Engineer: The target is a bacterial PIN domain-containing protein, with this sequence: MKRKVYIETSVISYLTARPSKSILGTAHQQITLAWWETRSQYDLVVSELVLRECGAGDPDAAKKRLTMLNDVPLILITEQALDIANSLIAKGIVPAKAAEDALHIAISTSNRIDYLLTWNCWHIANPEMQRGISAHLDDIGLSLPFICTPEELLGEEDVE

The starting minibinder is: SRLFGFPPEEIEALRRLAKVFQQRARANGDPSLDPAIAKIKAILSGFIESPADIDSLIAHLLQ

Co-folded model of the target and the binder:
């Protein structure tokens, strides 16, 4: 049974972005493309939140992002996910400015996703924040998915 | 501290990228460095004009 990967918006942005003018941006783009080539090993999903974020901004760029997702199954934003995200904000575990990041985590948790794939290391992949979130989820009988970057998920495949 | 005109964080990003290209080539059945080298050269040619400097940087990245 293939592992389930929830693709957060930043990953799609790197897949469809114009070539970066910086070495760092180019490296992220190329690592993301390298992971994308391995995607047949996984069951990929996105949520309505990812679609809304991908549809925002410049219309031509948004069309490219949404086209990338044509064959990716959607998981719904459940009432449970909304309740979890609101609780994380209300308890100050996640700052209010990161409400959408809290919602990505809540959606992936409530749908029992194996990997939350993201480049957003500032909030989603922050270890101190993850500890607070995990404690909250444990209290309600849920487990945080493994949160990783495309680089880290490629390294997961590299067995000894 | 800069190497070939790039700050350390960009050099480390290239090193990680080179390792990714090596891993993918091995997973696809090619244990040689040739595919990784070719991909890094193509990227660096957009930032560095000197072929000798590109070769030197690649050697540094793959050690």
């Amino acid at each position: 049974m293939k592992r389930k990967v929830y693709i957060e918006t930043s990953v799609i942005s790197y897949l469809t972005a114009r070539p970066s003018k910086s070495i760092l941006g180019t490296a992220h783009q190329q690592i993301t493309l390298a992971w994308w080539e391995t995607r047949s090993q996984y069951d990929l999903v996105v949520s309505e939140l990812v679609l809304r974020e991908c549809g925002a901004g410049d219309p031509d760029a948004a069309k490219k992002r949404l086209t990338m997702l044509n064959d990716v199954p959607l998981i719904l934003i459940t009432e449970q996910a909304l309740d979890i995200a609101n609780s994380l904000i209300a308890k100050g575990i996640v700052p209010a400015k990161a409400a959408e990041d809290a919602l990505h985590i809540a959606i992936s948790t409530s749908n029992r996703i194996d990997y939350l794939l993201t480049w957003n290391c500032w909030h989603i992949a922050n270890p101190e924040m993850q500890r607070g979130i995990s404690a909250h989820l444990d209290d309600i009988g849920l487990s945080l998915p493994f949160i990783c970057t495309p680089e880290e998920l490629l390294g997961e495949e590299d067995v000894e | 501290s800069r190497l070939f005109g790039f700050p350390p964080e960009e050099i480390e990003a290239l090193r990680r990228l080179a390792k990714v290209f090596q891993q993918r080539a091995r997973a696809n059945g090619d244990p040689s460095l040739d595919p990784a080298i070719a991909k890094i050269k193509a990227i660096l040619s957009g930032f560095i004009e000197s072929p000798a400097d590109i070769d030197s940087l690649i050697a540094h990245l793959l050690q």

Analyst: Every structure and every effect on binding here is a computer prediction, not a measurement.

Engineer: What does I48L do to the binder?

Analyst: Predicted binding is essentially unchanged. Ile48 sits in a binder loop and has no lasting contact with the target, and neither does the leucine. Exchanging two similar hydrophobic side chains there seems to matter little. The starting design remains the parent, the one on which the next variant is built.

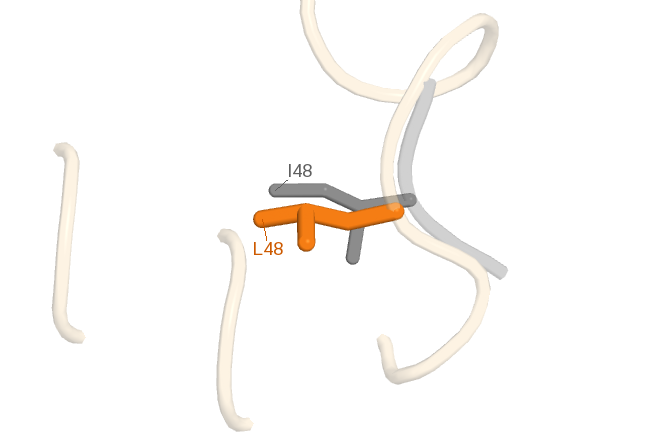
The I48L replacement, with the old side chain in gray and the new one in orange; target residues, blue in the close-ups, are too distant to appear here. The close-ups each come from a single predicted structure, whose polar contacts are dashed; the text follows the consensus of the predictions, so the two can differ.

Engineer: What about F47A, in helix 2?

Analyst: That variant has weaker predicted binding. The binder's Phe47 lies against Lys21, Ser22 and Ile23 of the target, where a loop runs into a helix. With alanine, the binder can no longer be placed on the target with confidence. A methyl group probably cannot cover the surface that the aromatic ring spans, so Phe47 stays.

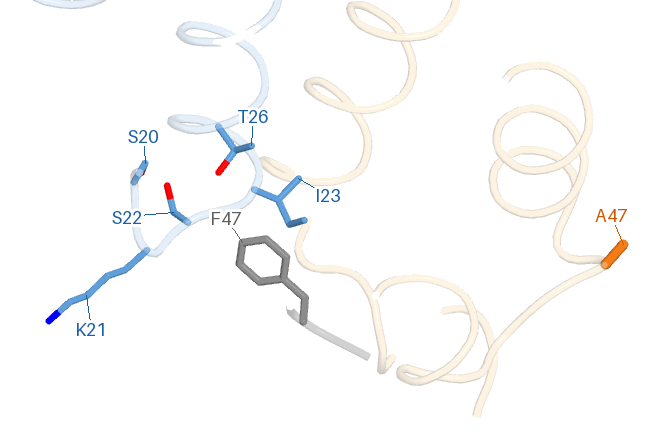
F47A, overlaid on the parent's pose, with target residues Ser20, Lys21, Ser22, Ile23 and Thr26.

Engineer: How does E10L fare, in helix 1?

Analyst: Predicted binding is weaker than the parent's. The binder's Glu10 rests on target Ile23, which might seem a natural partner for leucine, yet the variant has no reliable bound structure. The contact alone doesn't explain this. Perhaps the position is partly exposed to water and suits a charged group. The replacement is dropped.

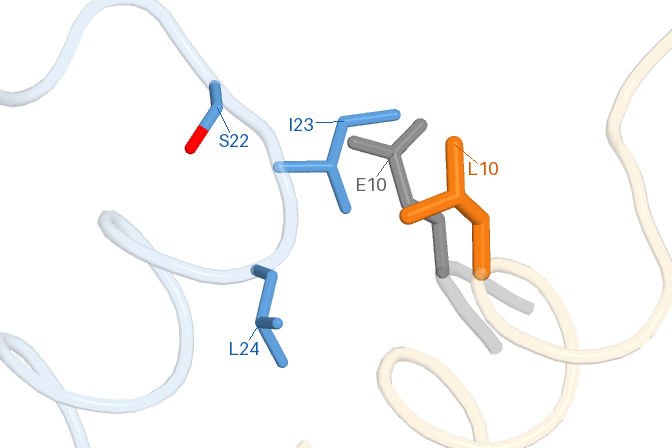
E10L beside Ser22, Ile23 and Leu24 of the target.

Engineer: And R24Y, farther along that helix?

Analyst: It makes predicted binding much weaker. In the parent, Arg24 leans on target Thr38; with tyrosine, it is unclear how the binder would sit. Arginine is flexible and positively charged, and the target's acidic Glu37 and Glu157 lie nearby. A rigid, neutral ring may be a poorer match in shape, charge or both. The parent keeps Arg24.

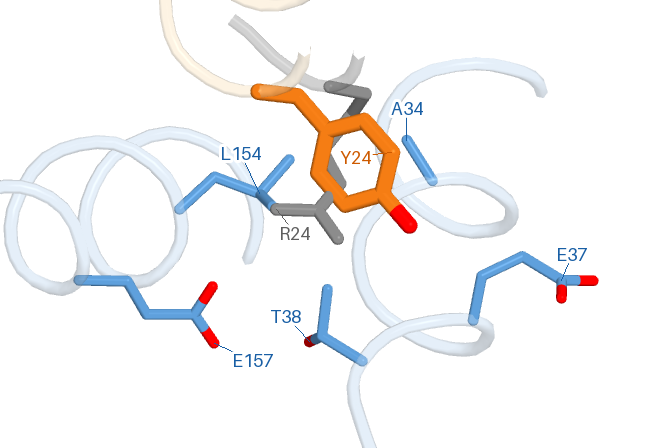
R24Y among target residues Ala34, Glu37, Thr38, Leu154 and Glu157.

Engineer: What happens with E10D?

Analyst: The variant is predicted to bind about as well as the parent. Aspartate is one methylene shorter than glutamate, but it still meets target Ile23 and keeps the negative charge. Set beside the leucine result, this suggests that polarity or charge matters more at binder position 10 than exact length. With no gain, Glu10 stays.

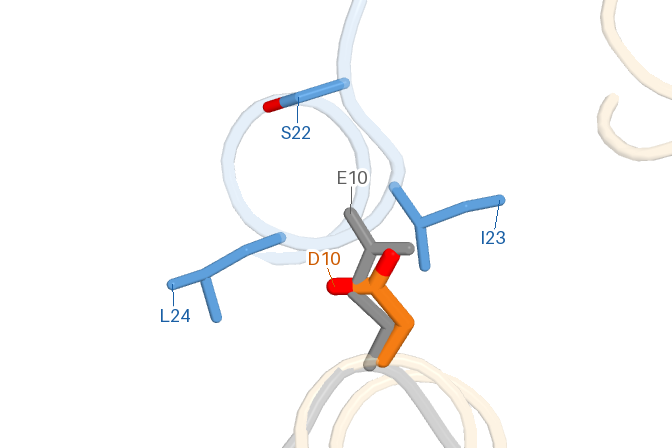
E10D with the target's Ser22, Ile23 and Leu24.

Engineer: What is the effect of L14N?

Analyst: Binding is predicted to be far weaker. Leu14, in binder helix 1, is another residue that presses on target Ile23, and the asparagine variant has no convincing placement. The likely cause is that a polar amide, which needs hydrogen-bond partners, now faces a hydrocarbon side chain that offers none. Leu14 is retained.

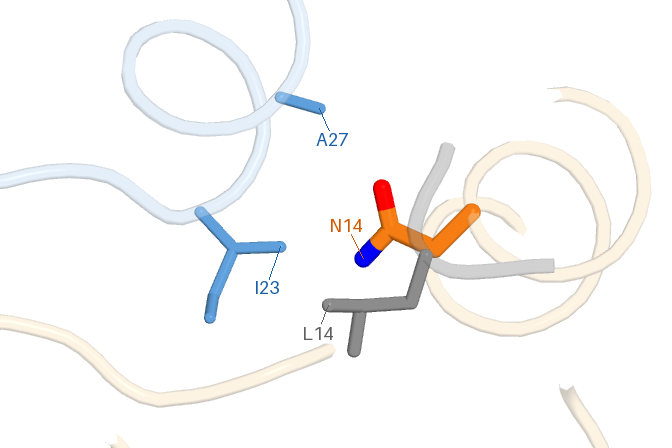
L14N, superimposed on the parent's pose, near target Ile23 and Ala27.

Engineer: And its neighbor, with A13G?

Analyst: Predicted binding is much weaker here too. The methyl group of the binder's Ala13 touches target Leu24, and with glycine the bound arrangement becomes uncertain. Glycine removes that methyl and also tends to loosen a helix, so either effect could be responsible. The parent is unchanged.

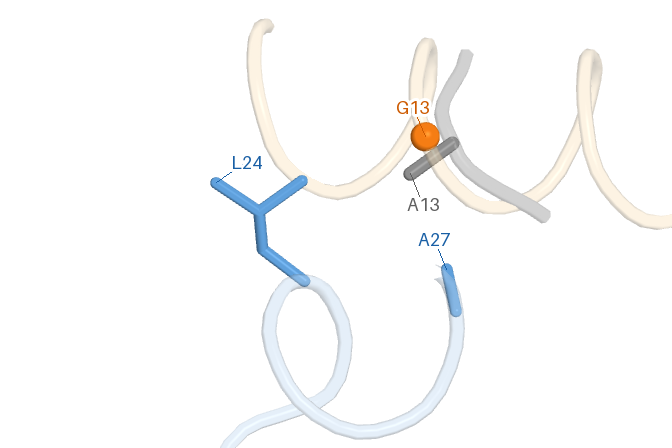
A13G opposite Leu24 and Ala27 of the target.

Engineer: What does I40M do, in helix 2?

Analyst: It gives stronger predicted binding. Neither Ile40 nor Met40 holds a consistent contact with the target, but there are shifts elsewhere. The binder's Glu10 picks up target Leu24, while its Phe21 loses target Gln30 and its Ile43 loses target Thr26. Those changes don't readily account for the gain, though the more flexible methionine may alter how the binder's helices settle together. This variant becomes the parent.

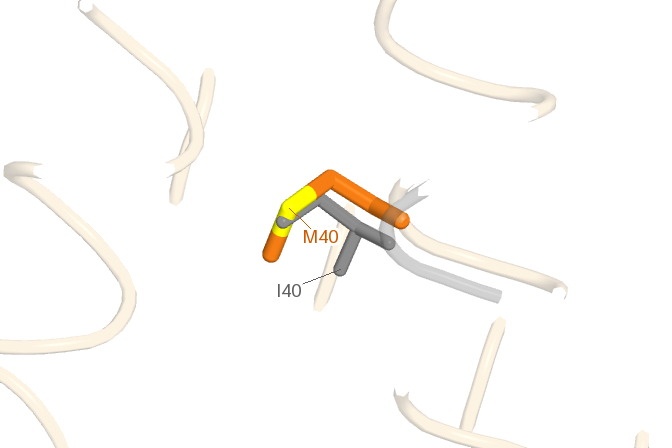
I40M, with no target residue near enough to be shown.

Engineer: How does R24Y behave with Met40 in place?

Analyst: Predicted binding is again much weaker. Arg24 lies against target Thr38 in this parent as well, and the tyrosine variant again lacks a dependable bound structure. The mismatch apparently holds whether position 40 is isoleucine or methionine. Arg24 stays.

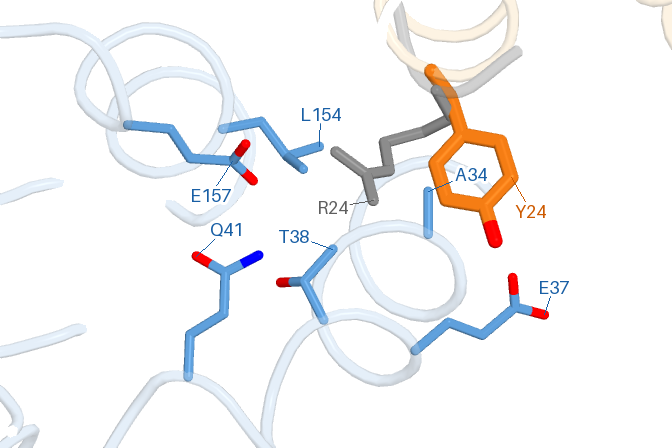
R24Y in the Met40 parent, with target residues Ala34, Glu37, Thr38, Gln41, Leu154 and Glu157.

Engineer: What about A13T?

Analyst: Predicted binding becomes much stronger. In this parent, Ala13 only grazes the target's Leu24 and Ala27, whereas Thr13 fits against target Ile23 and Leu24. The binder's Phe21 also regains its contact with target Gln30. Threonine branches close to the backbone, and it probably fills a space that alanine leaves partly open and glycine leaves emptier still. The new parent carries both Thr13 and Met40.

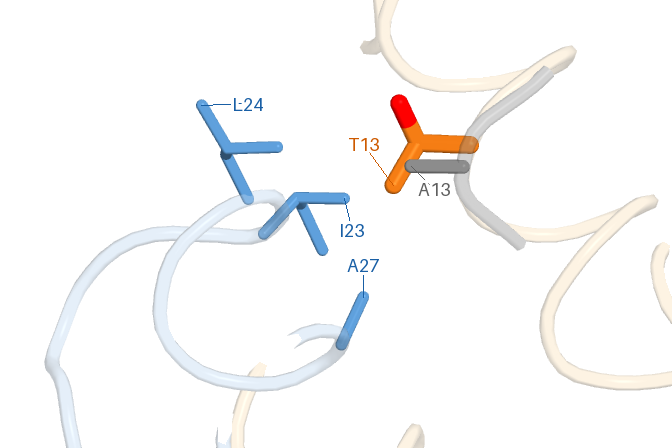
A13T facing target Ile23, Leu24 and Ala27.

Engineer: What comes of E10F?

Analyst: The result is far weaker predicted binding. Glu10 contacts target Ile23 in the parent, and with phenylalanine no trustworthy complex emerges. Both hydrophobic replacements at this position have now lost ground, while aspartate is tolerated. That points to a preference for a polar, perhaps specifically acidic, side chain, even next to an isoleucine. Glu10 is kept.

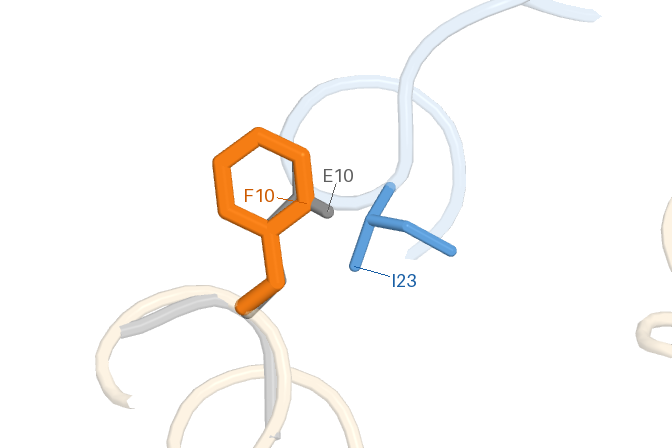
E10F, placed on the parent's pose, next to target Ile23.

Engineer: And I43V, in helix 2?

Analyst: That replacement makes predicted binding stronger. The parent's Ile43 contacts only Gln30 of the target, while Val43 reaches both Thr26 and Gln30. The binder's Phe47 also gains a contact with Thr26. Valine keeps the branched, hydrophobic character with one carbon fewer, which may let helix 2 sit more snugly against the target helix. Val43 joins Thr13 and Met40 in the parent.

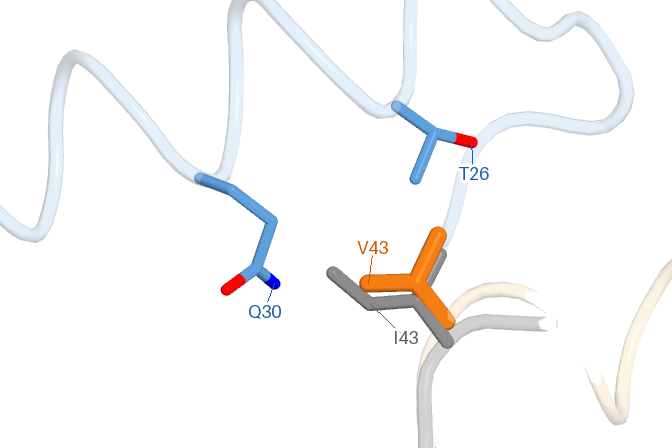
I43V alongside the target's Thr26 and Gln30.

Engineer: What does T13A do in this parent?

Analyst: Predicted binding is much weaker. Thr13's firm contacts with target Ile23 and Leu24 give way to alanine's faint ones with Leu24 and Ala27. Other contacts appear, from binder Arg16 to target Glu151 and from binder Val20 to target Ile31 and Leu154, but they evidently don't compensate. Filling the space beside Ile23 and Leu24 seems to be worth more than those additions farther along the helix. Thr13 remains.

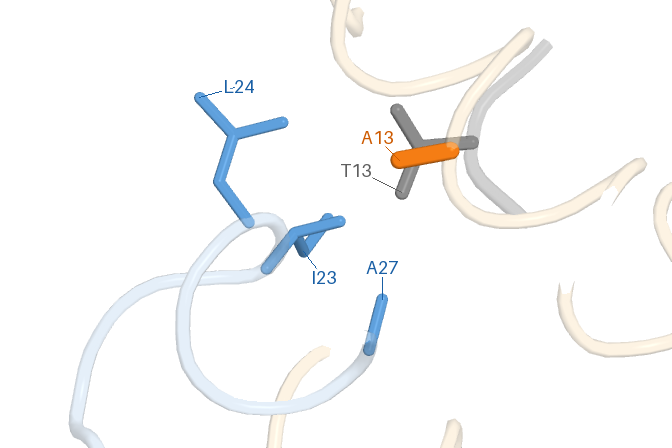
T13A with target residues Ile23, Leu24 and Ala27.

Engineer: How does R24G turn out?

Analyst: It leaves predicted binding far weaker. In this parent, Arg24 merely brushes the target's Ala34, Thr38 and Leu154. Gly24 makes no persistent contact, and the binder's Leu17 loses its hold on target Ala27. The penalty is large for such light contacts, so glycine may be destabilizing helix 1. Since tyrosine also fares poorly, the loss of positive charge could contribute too, although no salt bridge is modelled for Arg24. The arginine stays.

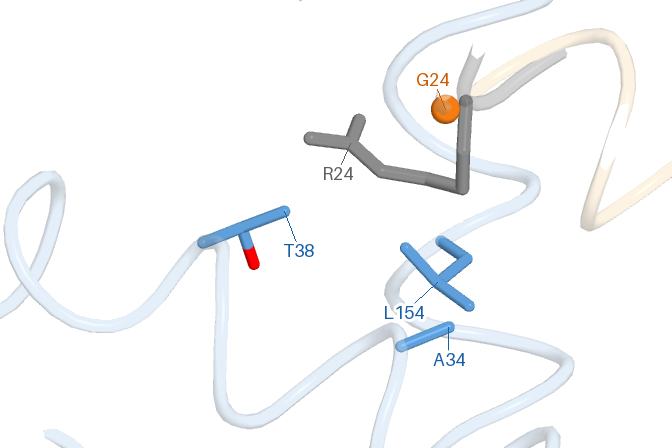
R24G near Ala34, Thr38 and Leu154 of the target.

Engineer: What about F47H?

Analyst: Binding is predicted to be much weaker. The binder's Phe47 now spans target Lys21, Ser22, Ile23 and Thr26, and with histidine the binder's position on the target is in doubt. Histidine is aromatic, but smaller and more polar. Together with the alanine result, this suggests that the site calls for a broad, nonpolar side chain. The parent keeps Phe47.

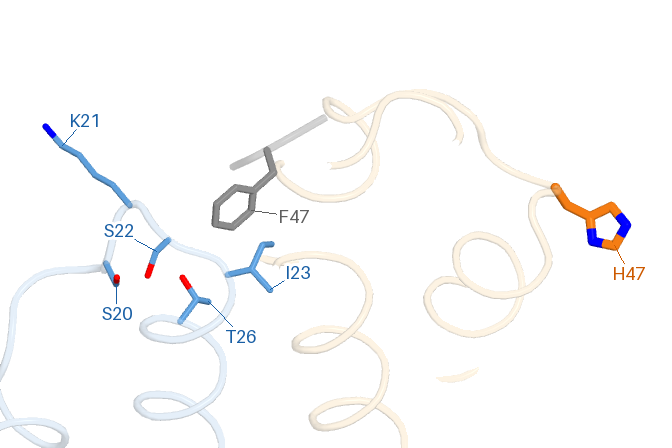
F47H, overlaid on the parent's pose, with the target's Ser20, Lys21, Ser22, Ile23 and Thr26.

Engineer: And T13V?

Analyst: Predicted binding is about the same. Val13 sits against target Ile23 and Leu24, just as Thr13 does. Valine has nearly the shape of threonine, with a methyl in place of the hydroxyl, so the advantage over alanine probably comes from compact, branched bulk and needs no hydrogen bond. Thr13 stays.

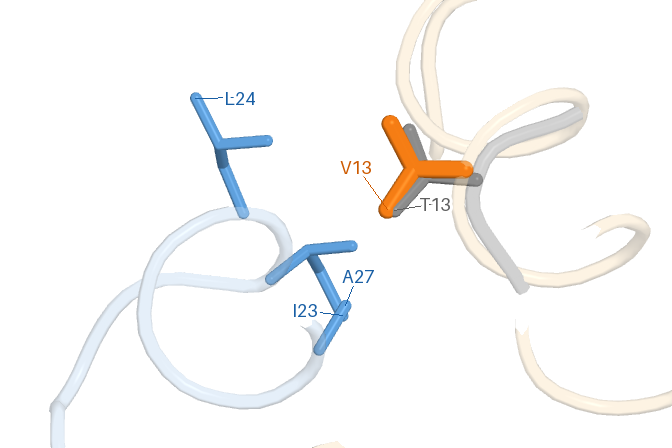
T13V beside target Ile23, Leu24 and Ala27.

Engineer: Which design is best overall?

Analyst: The one carrying A13T, I40M and I43V. Its predicted binding is much stronger than the starting design's, and its interface is modelled with confidence. Its sequence is: SRLFGFPPEEIETLRRLAKVFQQRARANGDPSLDPAIAKMKAVLSGFIESPADIDSLIAHLLQ

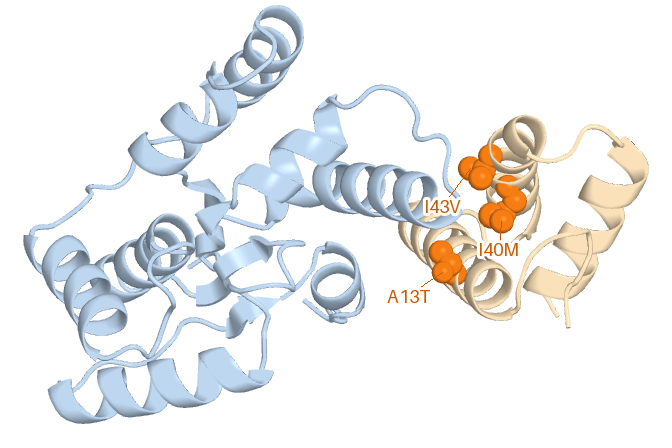
The whole final complex, with the target in pale blue, the binder in pale orange and the side chains changed by A13T, I40M and I43V as orange spheres.

Engineer: So what does this target want from a binder?

Analyst: The predictions favor close packing around target Ile23, which is met by the binder's Phe6, Glu10, Thr13, Leu14 and Phe47. They favor a small branched residue at binder position 13, threonine or valine, which also reaches target Leu24. Position 14 does better with nonpolar leucine, position 47 with a broad hydrophobic ring, and position 10 with an acidic side chain of either length.

Along the same target helix, valine suits binder position 43 better than isoleucine, fitting against Thr26 and Gln30. The binder's Leu17 and Phe21 also meet Gln30, and its Arg16 forms a salt bridge with target Glu151, though no variant probes these three or Phe6. Methionine at 40 and arginine at 24 are favored despite having little or no direct contact in the final design.

The predictions argue against leucine or phenylalanine at 10, alanine or glycine at 13, asparagine at 14, tyrosine or glycine at 24, and alanine or histidine at 47.